Engineer: The starting design is a 65-residue minibinder against a PRELI/MSF1 domain-containing protein from Harpellales, possibly just one domain of that protein.

The target sequence is MVKFYGNTFSFNVDWNTVTFAYLNRYPNPYASHVQSADTIEHKFDPETKTLKIVRLYKKINSAPSWSSVFLKNNSAYIMEEISVCFETQTLETKQRNITHTRLLVVEDSLKITSEIDQINKEFVTSCNSEGRMFSKFGYGLGSRIEGFSLKRIKENFNKSRKGLTYAIEVLKEKRRLSGTAQL

The starting binder is MKRRFRRRDIVFLLRNAAFFAAYSLGKNKEEFIEDYLDYFSDQFTPKQKKKLLKLIKKLIKILER

Predicted starting complex, target first:
Amino acid sequence: MVKFYGNTFSFNVDWNTVTFAYLNRYPNPYASHVQSADTIEHKFDPETKTLKIVRLYKKINSAPSWSSVFLKNNSAYIMEEISVCFETQTLETKQRNITHTRLLVVEDSLKITSEIDQINKEFVTSCNSEGRMFSKFGYGLGSRIEGFSLKRIKENFNKSRKGLTYAIEVLKEKRRLSGTAQL
Amino acid sequence: MKRRFRRRDIVFLLRNAAFFAAYSLGKNKEEFIEDYLDYFSDQFTPKQKKKLLKLIKKLIKILER
Repeated sequence: MVKFYGNTFSFNVDWNTVTFAYLNRYPNPYASHVQSADTIEHKFDPETKTLKIVRLYKKINSAPSWSSVFLKNNSAYIMEEISVCFETQTLETKQRNITHTRLLVVEDSLKITSEIDQINKEFVTSCNSEGRMFSKFGYGLGSRIEGFSLKRIKENFNKSRKGLTYAIEVLKEKRRLSGTAQL
Repeated sequence: MKRRFRRRDIVFLLRNAAFFAAYSLGKNKEEFIEDYLDYFSDQFTPKQKKKLLKLIKKLIKILER
């Protein structure tokens, strides 16, 4: 069974700043469940000016209390594949759990692009996120799994957006303090 | 919120900073390097930041070839 949602949001901040903040967003107060983050691949293609990054996350305390009947522990490993194209000013990423896949696979994607605000003729950064769920073993086990999975996807999206917002605000504040110190 | 960086994390941080500085629009490379080092200013000593700046400048020269 497949469930998904999508959402779009934007920042009045340049694409380079948003994408750099994305790559360096951990730790942040909205991601206390992320116990570790490891880069396992980091490659650049000079022809396409594209940076490819693969990260592995260990997340804890992310399972619901009722799922403890099915899961022996409360941790999961998540793999993220990131593509940063500097020529088109596009970051694309996909995250998916690689543990507990017999119960549920949750796939989150995010696309970060540079756009022009047609009203103000200024560059803004647009973010489009999608969440999808795939359940093979639990398929047809009832509305409880379906309802929880959708709620979970929405909660993860909100935490991710807040974490990115936090990282951007930290960068903006540090730039402001640096500019002041130079006077 | 302070996190200790492992050596491999520092390497990837340097590579990211260099790629963004080399391919950013509207700023010179030195200005970009300073912006990104300021982002991490509370995680590195001044001595460490000076060393990172030197390494980022080396990486940018490699990328421009």

How does it sit?

Analyst: The structures and every verdict on binding come from a computer model's assessment of the interface, not from measurement. The binder's first helix lays F12, F19, F20 and Y23 across target strands and a neighboring helix, while its R15 and N16 hydrogen-bond to target H42. Its second helix reaches target V170 and L171 through Y39, and forms salt bridges from D35 to target R175 and D42 to target K174. This design is our initial reference, the one to beat.

Engineer: Take Y23W. Binder Y23, in the first helix, rests against target F44, K49 and F86. How does tryptophan fare?

Analyst: The variant ranks far lower, and the model cannot place it reliably. With no dependable contacts to read, I can only infer that the double ring is too bulky for this spot.

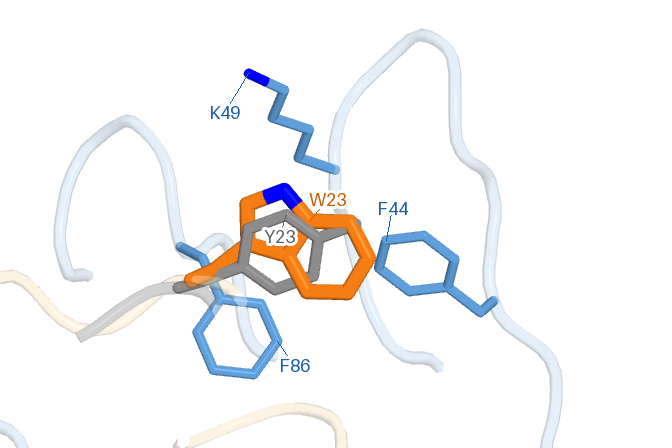
Y23W beside target F44, K49 and F86, with the old side chain gray, the new one orange and target residues blue. In every panel, a dashed line is a polar contact in that particular model; only those that persist from model to model count as bonds in the text.

Engineer: And Y23L, replacing the same ring with a smaller, branched side chain?

Analyst: It ranks lower, again with an uncertain pose. Leucine is hydrophobic, but may lack the reach and flat face that suit the target's phenylalanines. Tyrosine stays.

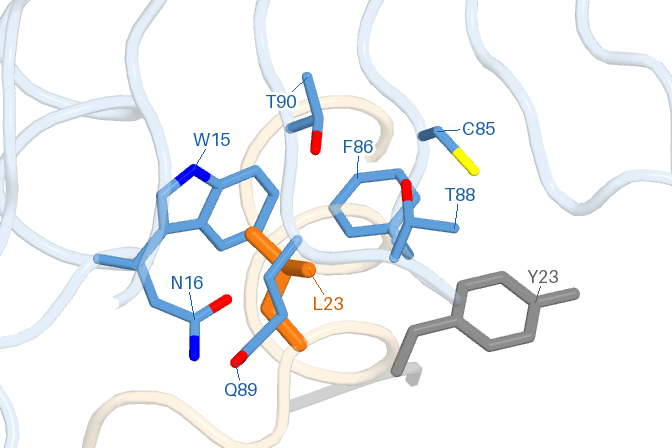
Y23L overlaid on the earlier pose, near target residues including N16, F86 and Q89.

Engineer: What about M1E? The binder's opening methionine only grazes target P27.

Analyst: The ranking is essentially unchanged. Glutamate finds no lasting partner, suggesting that this tip contributes little. The reference stands.

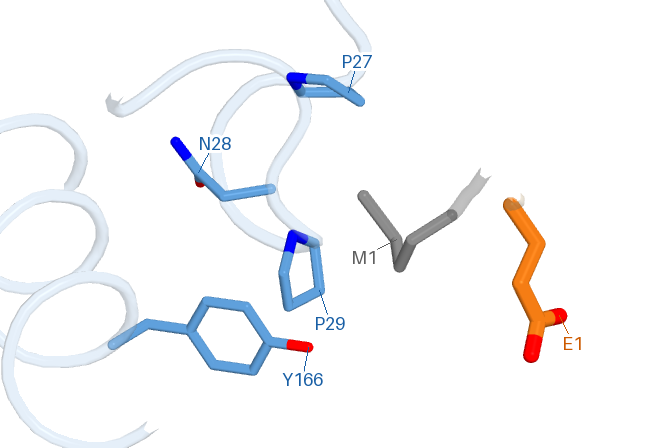
M1E with target P27, N28, P29 and Y166.

Engineer: Suppose R3W and F20K come together. Binder R3, in the opening loop, leans on target P27. Binder F20, in the first helix, nestles among target N16, T19, F20, L23 and F86.

Analyst: That variant ranks much lower and has no trustworthy placement. Burying lysine's charge in a largely hydrophobic patch is plausibly costly, but the pair doesn't separate that from the tryptophan's effect. Neither is kept.

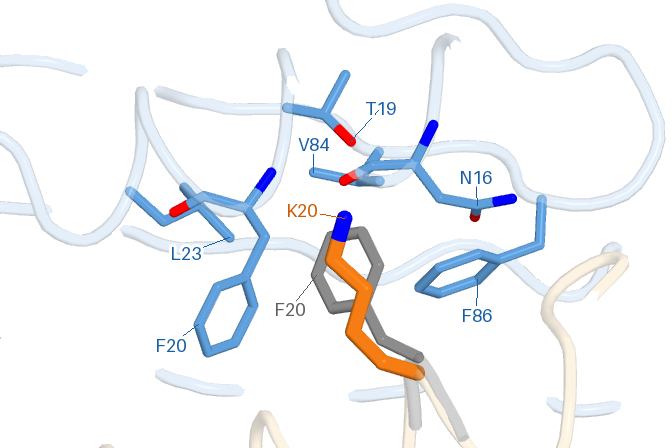
F20K overlaid on the earlier pose, among target N16, T19, F20, L23, V84 and F86.

Engineer: Binder F12 lies against target T39 and H42, on a strand. What does F12L do?

Analyst: It ranks about level with the reference, which stays. Leucine covers the same residues, so a ring seems unnecessary here. Hydrogen bonds also appear from binder R8 to the target's T39 backbone and from binder Y36 to target T17, with no clear benefit.

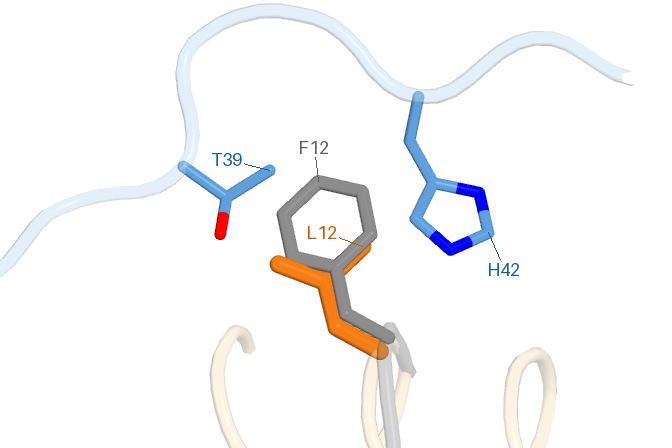
F12L against target T39 and H42.

Engineer: Consider Y23F with D38N. Binder Y23 touches target F44, K49 and F86, and binder D38, in the second helix, hydrogen-bonds to target S178.

Analyst: This ranks higher and becomes the reference. F23 keeps the tyrosine's neighbors, N38 keeps the bond to S178, and binder L25 now meets target Q89. Shedding a hydroxyl may suit the hydrophobic site, or shedding a charge may help at the edge. Neither swap can take the credit alone.

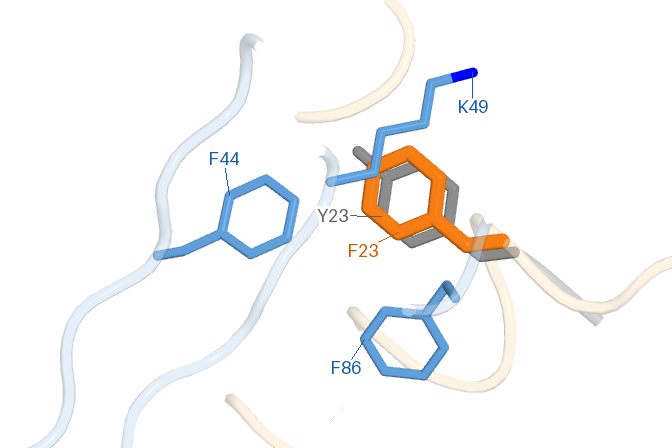
Y23F with target F44, K49 and F86.

Engineer: From there, how about F12Q with F23Q? The binder's F12 covers target T39 and H42, and its F23 meets target F44, K49 and F86.

Analyst: The ranking falls far lower, and the pose becomes unreliable, so both phenylalanines remain. Polar amides probably replace hydrophobic packing poorly. Position 23 has already proved sensitive, though either swap could be responsible.

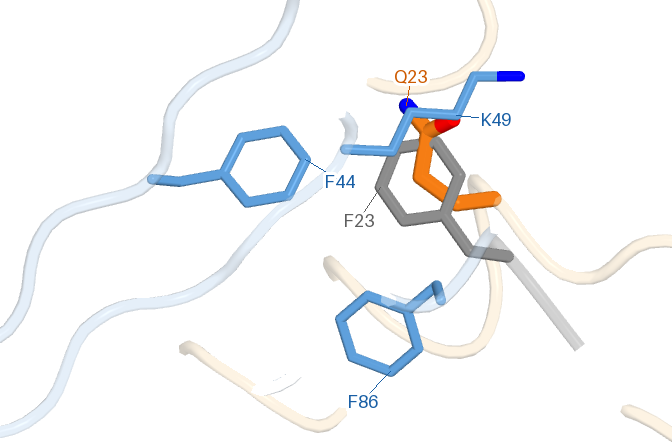
F23Q overlaid on the earlier pose, beside target F44, K49 and F86.

Engineer: In the reference, D35 on the binder's second helix sits against target R175. What happens with D35K?

Analyst: It ranks far lower, with no settled binding position. A positive side chain now replaces a negative one next to an arginine, so repulsion is a likely cause. Aspartate stays.

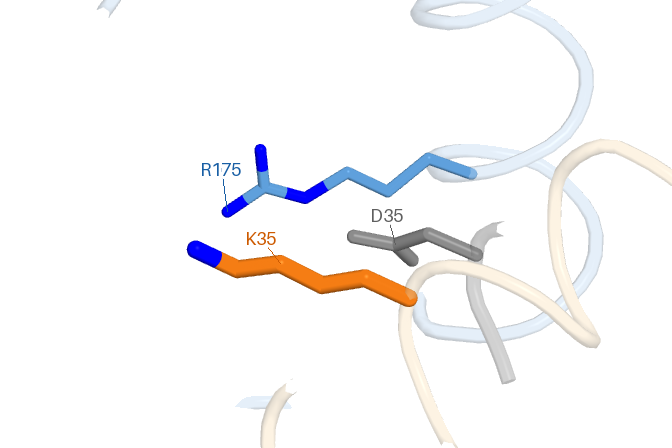
D35K overlaid on the earlier pose, next to target R175.

Engineer: And R8A? That arginine, in the binder's first helix, hydrogen-bonds to the backbone of target T39.

Analyst: There is no real change in rank, so the reference holds. Alanine makes no consistent contact. The binder's F5 picks up target P27, its R6 the A37 backbone and its F12 target I53. Meanwhile its R15 loses the side-chain bond to target H42, and its F40 leaves target F20 and N24. R8's bond looks dispensable, perhaps because these shifts compensate.

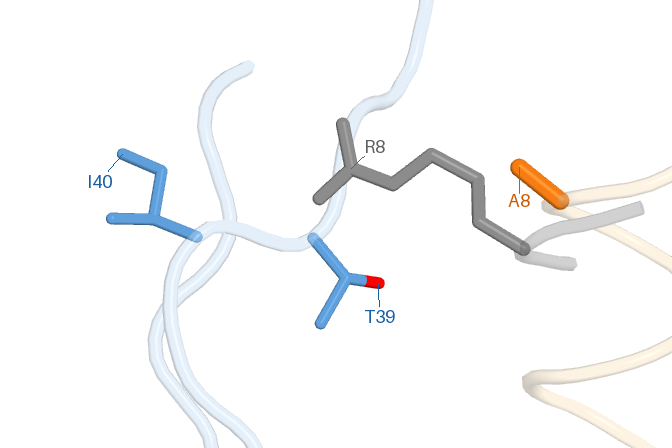
R8A near target T39 and I40.

Engineer: Binder R6, in the opening loop, forms a salt bridge with target D38. How does R6Y compare?

Analyst: Much lower in rank, and it isn't carried forward. Tyrosine merely brushes target A37, and the salt bridge is gone. That charge pair may help secure the loop against the target's strand.

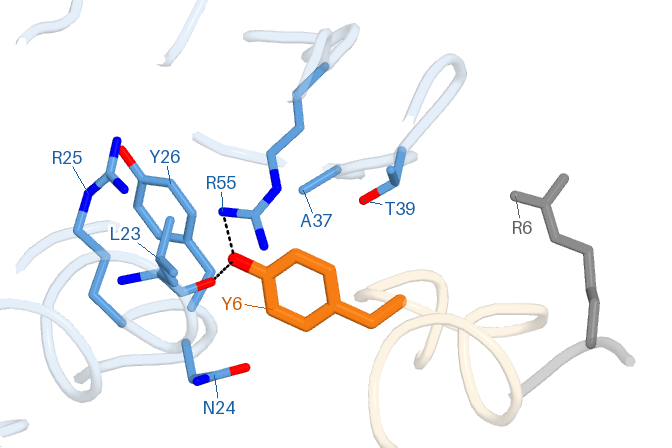
R6Y with the old binder overlaid on the new pose, near target residues including A37, T39 and R55.

Engineer: What about D35S, putting a small neutral residue where the binder's aspartate meets target R175?

Analyst: That ranks lower, so D35 remains. Serine still touches R175, and binder K27 no longer sits close to that like charge, which ought to help. The order of aspartate, serine, then lysine suggests that negative charge matters here beyond simple contact.

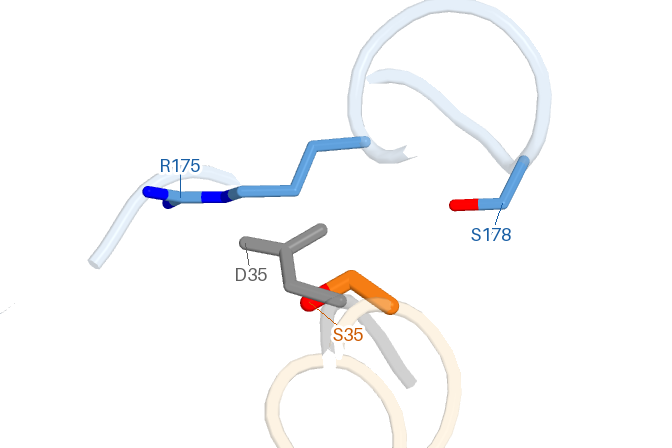
D35S with target R175 and S178.

Engineer: Take R6L with R15N. Binder R6 pairs with target D38. Binder R15, in the first helix, lies along target H42 and hydrogen-bonds to its backbone and side chain.

Analyst: Together they rank far lower, leaving the placement in doubt, and both are dropped. Leucine cannot form the salt bridge, and asparagine is probably too short to reproduce arginine's hold on H42. Given R6Y, losing R6 might be enough, so R15's own importance is unresolved.

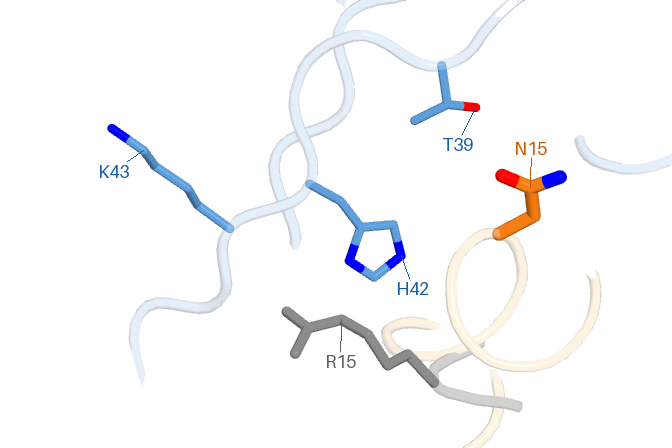
R15N overlaid on the earlier pose, by target T39, H42 and K43.

Engineer: Now F20M. In the reference, binder F20 contacts target T19, F20, L23 and F86.

Analyst: Methionine ranks higher, giving a new reference. It retains target T19, F20 and F86 and trades L23 for N16, while binder Y39 loses its hydrogen bond to the target's N24 backbone. A flexible hydrophobic chain may fit this patch more comfortably than a rigid ring, though the contacts alone don't explain the gain.

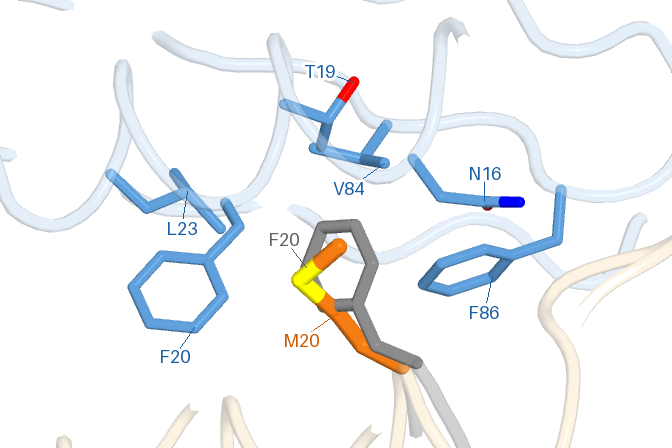
F20M among target N16, T19, F20, L23, V84 and F86.

Engineer: Binder L25 sits in the loop between the helices, touching target Q89 and hydrogen-bonding through its backbone to target N16. What does L25K do?

Analyst: This variant ranks higher and takes over as the reference. Lysine preserves the bond to N16 and lies along target E87, forming a salt bridge with it and a hydrogen bond to its backbone. Pairing with that acidic loop residue probably explains the gain. Elsewhere, binder D35 shifts its packing from target R175 to target F20, and binder Y39 loses a backbone bond to target K174.

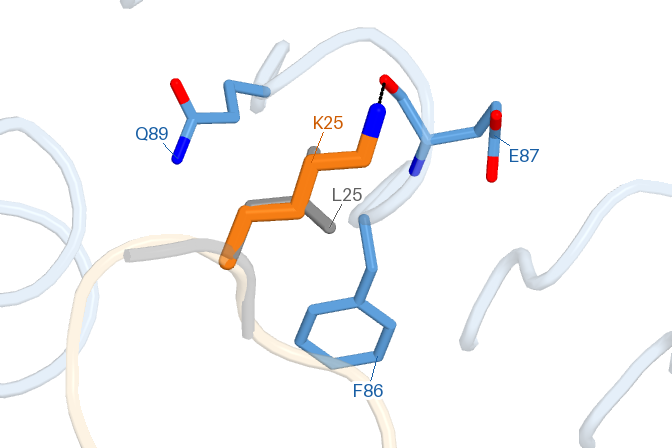
L25K with target F86, E87 and Q89.

Engineer: And R3W by itself, where the binder's arginine leans on target P27?

Analyst: It ranks lower, so arginine stays. Tryptophan spreads across target Y26, P27, V34, Q35, S36 and A37, and the second helix rearranges its contacts. Among other shifts, binder F32 moves from target N16 to target F20, and binder S41 loses its bond to target K174. The cause is unclear, but touching more of the target does not guarantee stronger predicted binding.

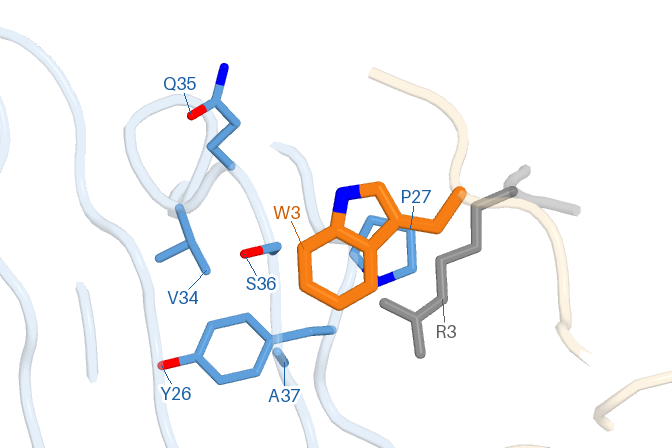
R3W with target Y26, P27, V34, Q35, S36 and A37.

Engineer: Which design comes out best overall?

Analyst: The one carrying F20M, Y23F, L25K and D38N. It ranks far higher than the start, and its interface is predicted with confidence.

Its sequence is MKRRFRRRDIVFLLRNAAFMAAFSKGKNKEEFIEDYLNYFSDQFTPKQKKKLLKLIKKLIKILER

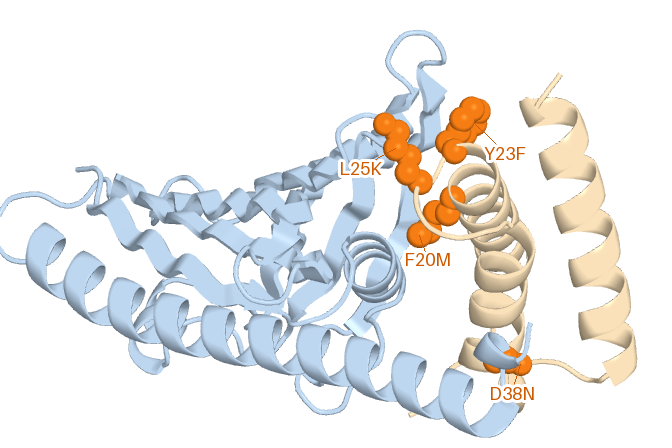
The final complex, with the target pale blue, the binder pale orange and side chains that differ from the start as orange spheres.

Engineer: So what does this target want from a binder?

Analyst: The predictions favor a hydrophobic center on the binder's first helix. F19 and F23 meet target F44 and F86, with a single aromatic ring preferred at 23. Methionine at 20 suits the patch around target T19 and F20, and either phenylalanine or leucine serves at 12.

Around that center, they favor complementary charges: binder R6 for target D38, K25 for target E87, and D35 for target R175. The binder's R15 and N16 at target H42, Y39 at target V170 and L171, and D42 at target K174 also form part of the modelled interface, though none is changed alone. Binder positions 1 and 8 appear more forgiving.

The predictions argue against tryptophan or leucine at binder position 23, tryptophan at 3, and giving up the charge at 6 or 35, especially reversing it at 35. Polar or charged residues in the hydrophobic center also look unfavorable, although that evidence comes only from paired swaps.